The target is an archaeal DinB-like domain-containing protein.

Target sequence: MPESIKSLKFVYDYAKSLFEKRKDNHFEESMNTPLFKREKTAQYLFIHSISTLYMAMKKMDNPNASSTEITIKLDPESTAPLHEQLLDLFSKAIEAYVEVRVKYTEEDLKETFESPFGREMTYEDWFGFIIHHTIGHIYQAFRLQAIYLRHKV

Starting minibinder: MSEREEVVDDLKFRISFTRASGDFYLKIGLSPEQIIGFLEEFVRDILDILDFYKNGSTVLSSEDIEELRREMLSVYYEFLEIAAQ

This is the structural model for those sequences.
Amino acid sequence: MPESIKSLKFVYDYAKSLFEKRKDNHFEESMNTPLFKREKTAQYLFIHSISTLYMAMKKMDNPNASSTEITIKLDPESTAPLHEQLLDLFSKAIEAYVEVRVKYTEEDLKETFESPFGREMTYEDWFGFIIHHTIGHIYQAFRLQAIYLRHKV
Amino acid sequence: MSEREEVVDDLKFRISFTRASGDFYLKIGLSPEQIIGFLEEFVRDILDILDFYKNGSTVLSSEDIEELRREMLSVYYEFLEIAAQ
């Protein structure tokens, strides 16, 4: 199993553990309260991270995918608890990553393509970039939530 | 694990992750501007967190804060120096 899949599954399990501990302790406020006079919330960073992962993988799978096919977001009609909705979206983004990533052999990963940065990259390097971007922003979200809950600022 | 230990470990991990990300971005050939753009968001976030603990909390000692700040800035200045080439 690719190391990147193991890493995403580890981060998912960590998110699940954190959210279970926090679900009955001002969870929605902790995700939606801006800190440090910033506009971006923990929820924004969490969803930005996983939606970017999802979109990138759907576009690799089908470059002509419709806007609906490449988008995941909270359902405004849902009555499910927020922590369940966020974990469900994360699970869907991980499934999208796994579905695409497992199609690439070691030889395929060395092939190049024109990346979204406007230059050639190997698929291996592109997957690496996406993982670094995703994990980095998810950990930002976790720390912002933790600060709210510990200090209620 | 104490609250202090939890926060220190988390921030050390994030600093390490920021360095690892920067090293990876160099390896894959992103431009200096792109590298700094991606790293600055993490650096700013960590420095803001340290300012919060300095001004509004007793969880971290002044020594903890200075060590973590020095570590984060060391990573950031390294990449700024590379970008200035």

All the structures and changes in binding below come from computation, not from measurement.

Round 1 is R14A, which is predicted to make binding much stronger. On the binder's first helix, R14 lies against target Q140, whereas alanine only grazes target R143. Binder E41 also trades its salt bridge with target K40 for a backbone hydrogen bond with Q140. My reading is that a positive charge sits poorly so near the target's R143. R14A is carried forward.

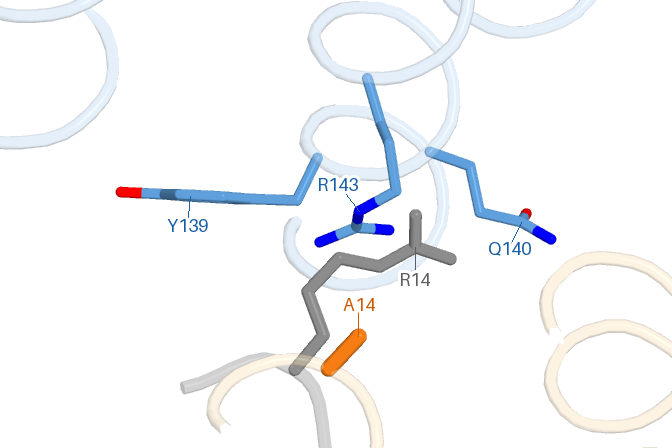
R14A beside target Y139, Q140 and R143, with the old side chain gray, the new one orange and target residues blue. The close-ups each come from a single predicted structure, whose polar contacts are dashed; the text counts only contacts that most of the models share.

Round 2 combines D10W, Y25V and E41L, and the modelled interaction keeps roughly the strength of the best design so far. On the first helix, W10 gives up a salt bridge to target R143 but rests against that residue and I147, while V25 retains the tyrosine's contact with target F129. On the second helix, L41 still touches target H137 without hydrogen bonding to it. Added nonpolar contact may offset the lost polar bonds. None of these is kept.

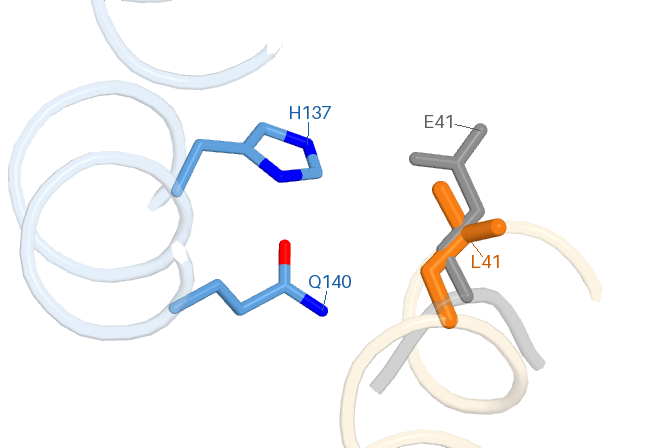
E41L with target H137 and Q140.

In round 3, E3Y, I28R and F38I together sharply reduce predicted affinity. Y3 swaps a salt bridge with target R150 for a hydrogen bond to H151. R28, at the end of the first helix, stays against target D125 but loses M121, and I38, on the second, keeps target F129 but loses F117. Thinner hydrophobic contact is a plausible cause, though no single substitution can be blamed. All are dropped.

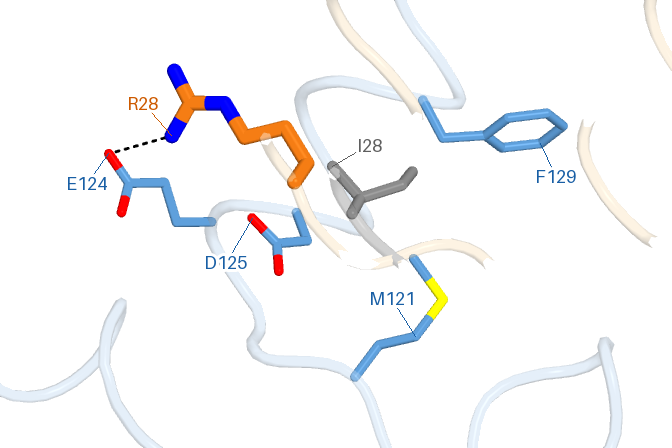
I28R with target M121, E124, D125 and F129.

Round 4 is L30G, which I'd call a heavy loser for predicted binding. L30 sits in the loop between the binder's helices and nestles against target F117 and F129. Glycine makes no lasting contact. Binder G29 also loses its backbone hydrogen bond to target R119, and binder Q34 and F38 come off F117, so the leucine probably steadies this whole corner. L30 stays.

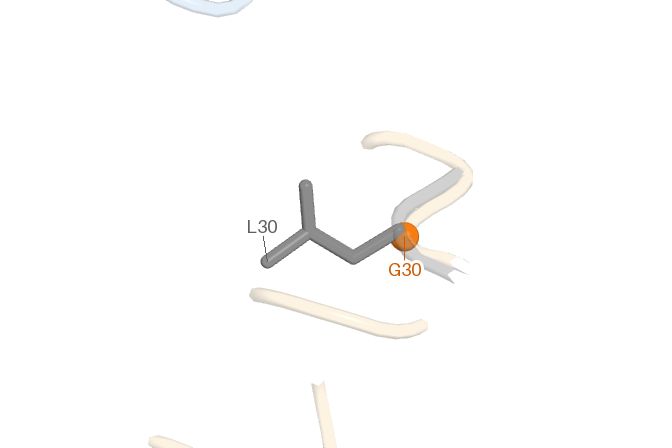
L30G, with the old binder laid onto the new pose.

Round 5 brings F24L, F42D and V59I, which make computed binding stronger. On the first helix, L24 keeps target F129 and H132 but lets go of G128. On the second, D42 loses the phenylalanine's contacts with target G136 and Q140. In a loop, I59 settles against target H151, which valine only brushed. Binder K27 also gains a salt bridge to target D125, and binder I28 reaches F129. The credit can't be divided, and all three substitutions go forward.

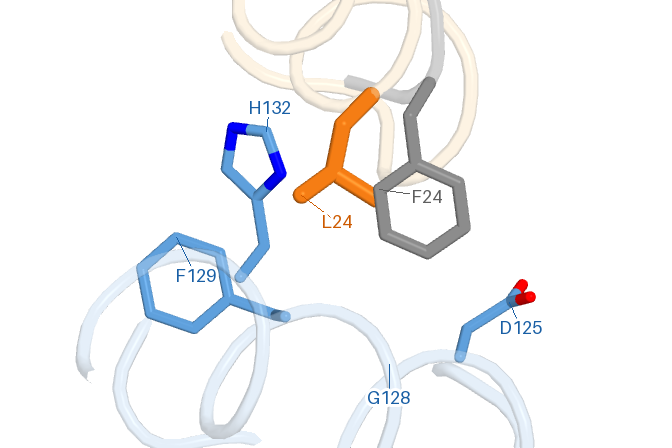
F24L with target D125, G128, F129 and H132.

In round 6, the I28E variant's predicted interaction loses strength against the best design so far. Isoleucine touches target F117, M121, D125 and F129, while glutamate holds only M121 and F129. A carboxylate likely fits badly on a greasy patch beside the acidic D125, so I28 stays.

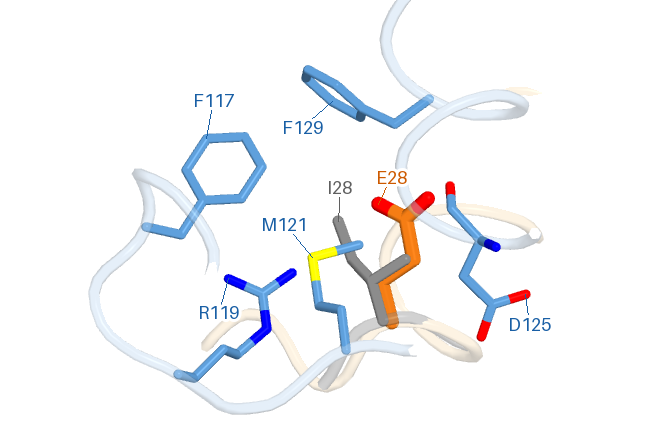
I28E with target F117, R119, M121, D125 and F129.

Round 7's D45E substitution is about neutral for predicted affinity. On the second helix, D45 forms a salt bridge with target R38 and a hydrogen bond with Q140. The longer glutamate leaves R38 but keeps the hydrogen bond and lies against Q140. That looks like an even trade, and it isn't adopted.

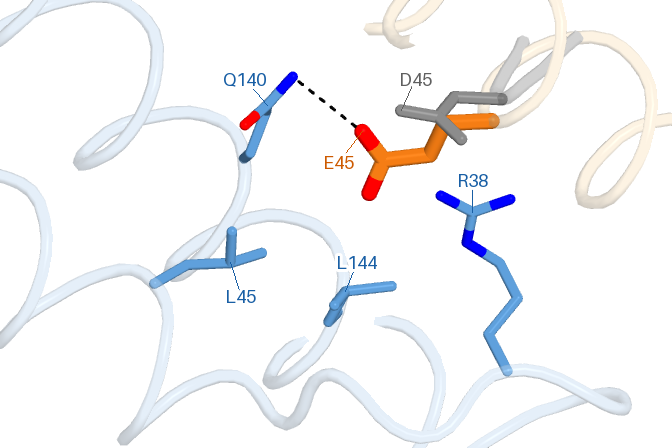
D45E with target R38, Q140 and L144.

Round 8 tries F17D, and I'd call it a loser for modelled binding. From the middle of the first helix, the ring covers target H132, I135 and G136, whereas aspartate only skims H132 and G136. Glycine leaves room on a helix surface that a large ring can fill and a short, charged group presumably cannot. F17 stays.

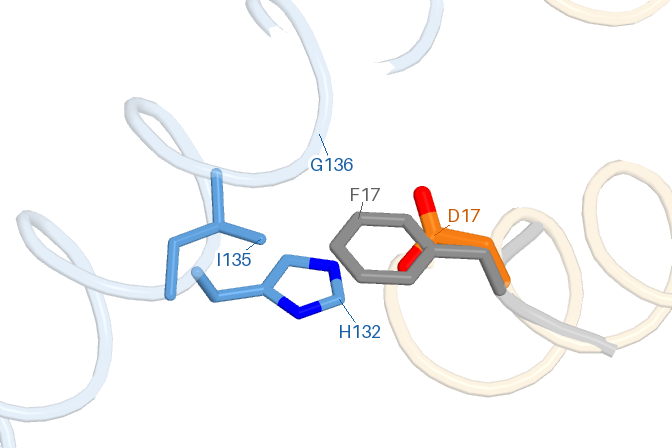
F17D with target H132, I135 and G136.

In round 9, E3D makes predicted binding essentially no different. Near the binder's N terminus, E3 forms a salt bridge with target R150, which the shorter aspartate hardly reaches. That bridge seems to contribute little, as is common for peripheral charge pairs. The design keeps E3.

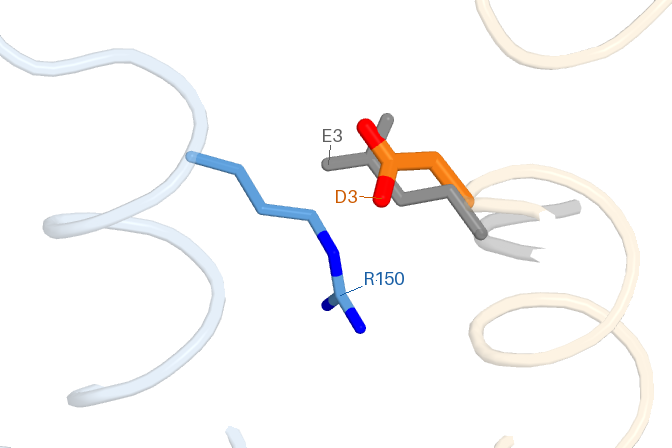
E3D with target R150.

Round 10 is L11Q, whose computed interaction is weaker than that of the best design so far. Both side chains on the first helix only graze target R143, so their own contacts don't explain this. However, binder D10 loses its salt bridge to R143 and binder I49 loses contact with it, while binder A14 gains contact. The leucine may help position its neighbours, and it is retained.

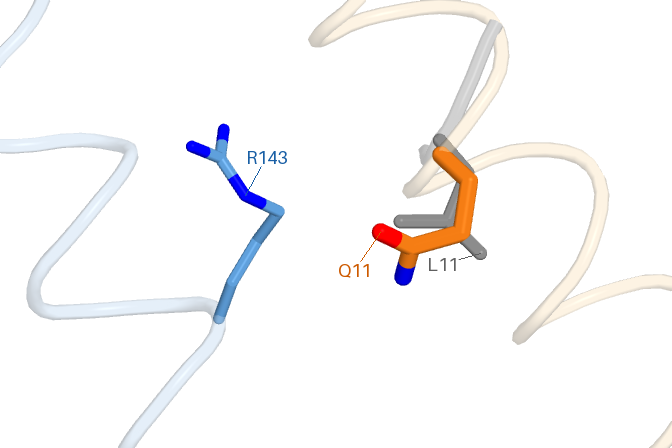
L11Q with target R143.

Round 11 combines K27R, I49R and F52G, which greatly reduce expected affinity. Beforehand, K27 pairs with target D125, while on the second helix I49 contacts target F36, R143 and I147, and F52 contacts F36, I147 and H151. The variant can't be placed reliably on the target, so its contacts are unknown. I suspect that adding charge to this hydrophobic patch while removing a ring does the damage, but the substitutions aren't separated. None is kept.

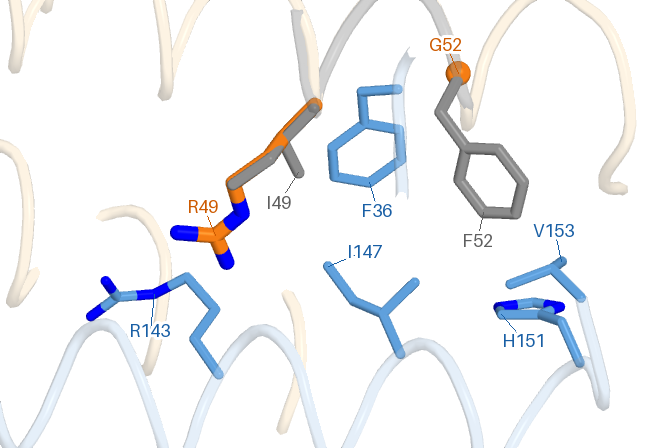
I49R and F52G laid onto the earlier design's pose, with target F36, R143, I147, H151 and V153.

Round 12 is F52Q, a loser for binding by my reading of the prediction. Glutamine keeps target F36 but loses I147 and H151. Binder I59 also leaves H151, and binder D45 loses its hydrogen bond to target Q140. A broad aromatic face apparently spans this patch better than a polar amide, so F52 stays.

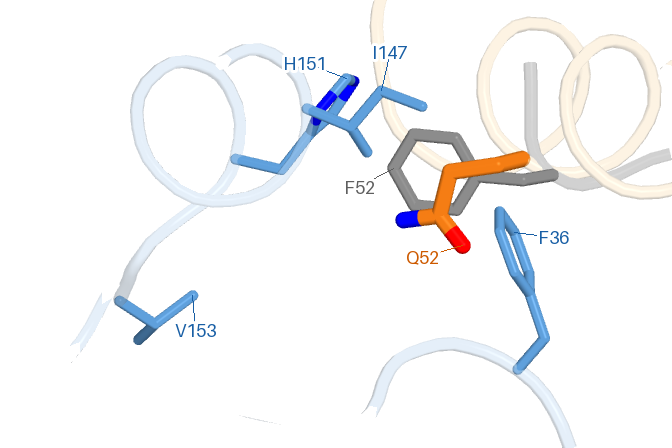
F52Q with target F36, I147, H151 and V153.

In round 13, D42M leaves predicted binding about the same. Neither side chain makes a steady target contact here, which may be why such different chemistries are tolerated. Binder E3 loses its salt bridge to target R150, again without evident cost. D42 remains.

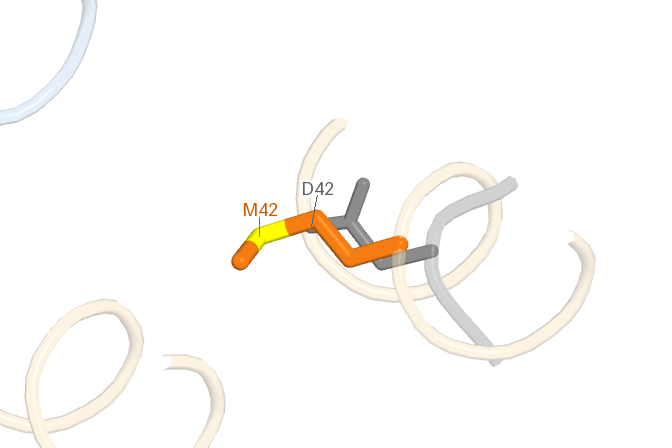
D42M on the binder.

In round 14, the V7W variant's modelled interaction roughly matches the best design so far. Early in the first helix, valine touches target R150, and tryptophan extends to A146 and I147 as well. Meanwhile, binder E6 loses its salt bridge to R150 and binder I59 shifts from target H151 to R150, perhaps cancelling the gain. V7 stays.

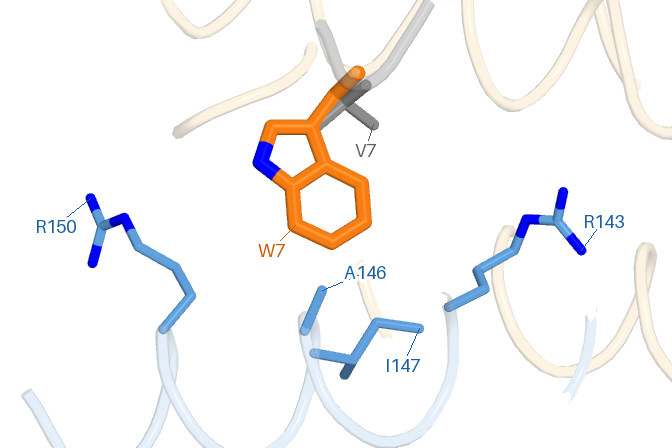
V7W with target R143, A146, I147 and R150.

Round 15's A14Y substitution is about neutral for computed affinity. Tyrosine leans on target R143, which alanine only grazes, and hydrogen bonds to target Q140, while binder D45 loses its own bond to Q140. Since a bulky residue fits, the trouble with R14 was more likely charge than size. A14 is retained.

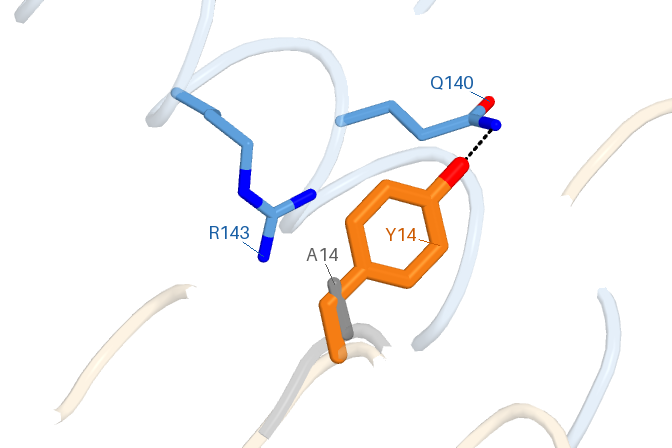
A14Y with target Q140 and R143.

Round 16 is D45H, and I'd call it a winner for predicted binding. Histidine gives up the aspartate's salt bridge to target R38 and hydrogen bond to Q140. Instead it lies against target Q140 and L144 and hydrogen bonds to R143. Glutamate also lay against Q140 without helping, so the benefit may come from a ring that offers both surface for L144 and a polar partner for R143. D45H is kept.

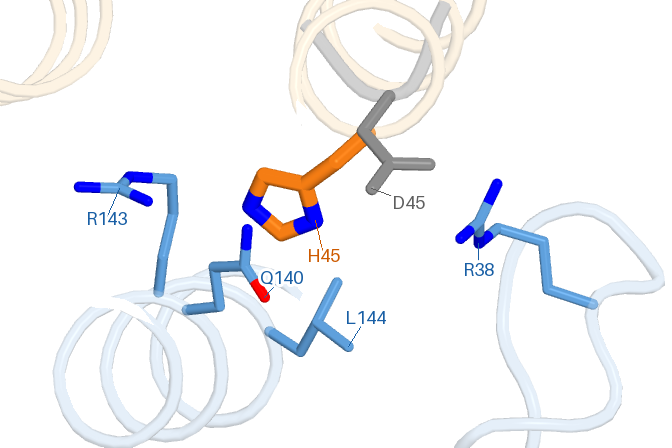
D45H with target R38, Q140, R143 and L144.

The best design overall carries R14A, F24L, F42D, D45H and V59I, and is predicted to bind far better than the starting minibinder, with a confidently modelled interface.

Final sequence: MSEREEVVDDLKFAISFTRASGDLYLKIGLSPEQIIGFLEEDVRHILDILDFYKNGSTILSSEDIEELRREMLSVYYEFLEIAAQ

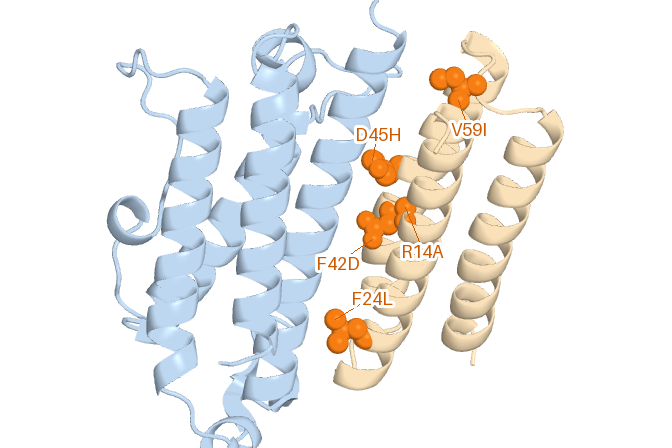
The whole final complex, with the target pale blue, the binder pale orange and side chains that differ from the start as orange spheres.

For this target, the predictions favor hydrophobic anchors spread across both binder helices and their connecting loop. Keep an aromatic at binder position 17 over target H132, I135 and G136. Keep aliphatic side chains at 28 and 30 for the target's F117, M121 and F129 patch, and an aromatic at 52 for its F36, I147 and H151. Binder F38 and I49 add to those patches, though they were only changed alongside other residues, as were L24, D42 and I59.

Around target Q140 and R143, the predictions favor an uncharged residue at binder position 14, histidine over either acid at 45, and leucine over glutamine at 11. Binder positions 3, 7 and 42 look more forgiving, and neither an extra salt bridge nor a bigger side chain reliably improves predicted binding. Avoid arginine at 14, acids at 17 or 28, glycine at 30, and replacing the ring at 52 with something small or polar.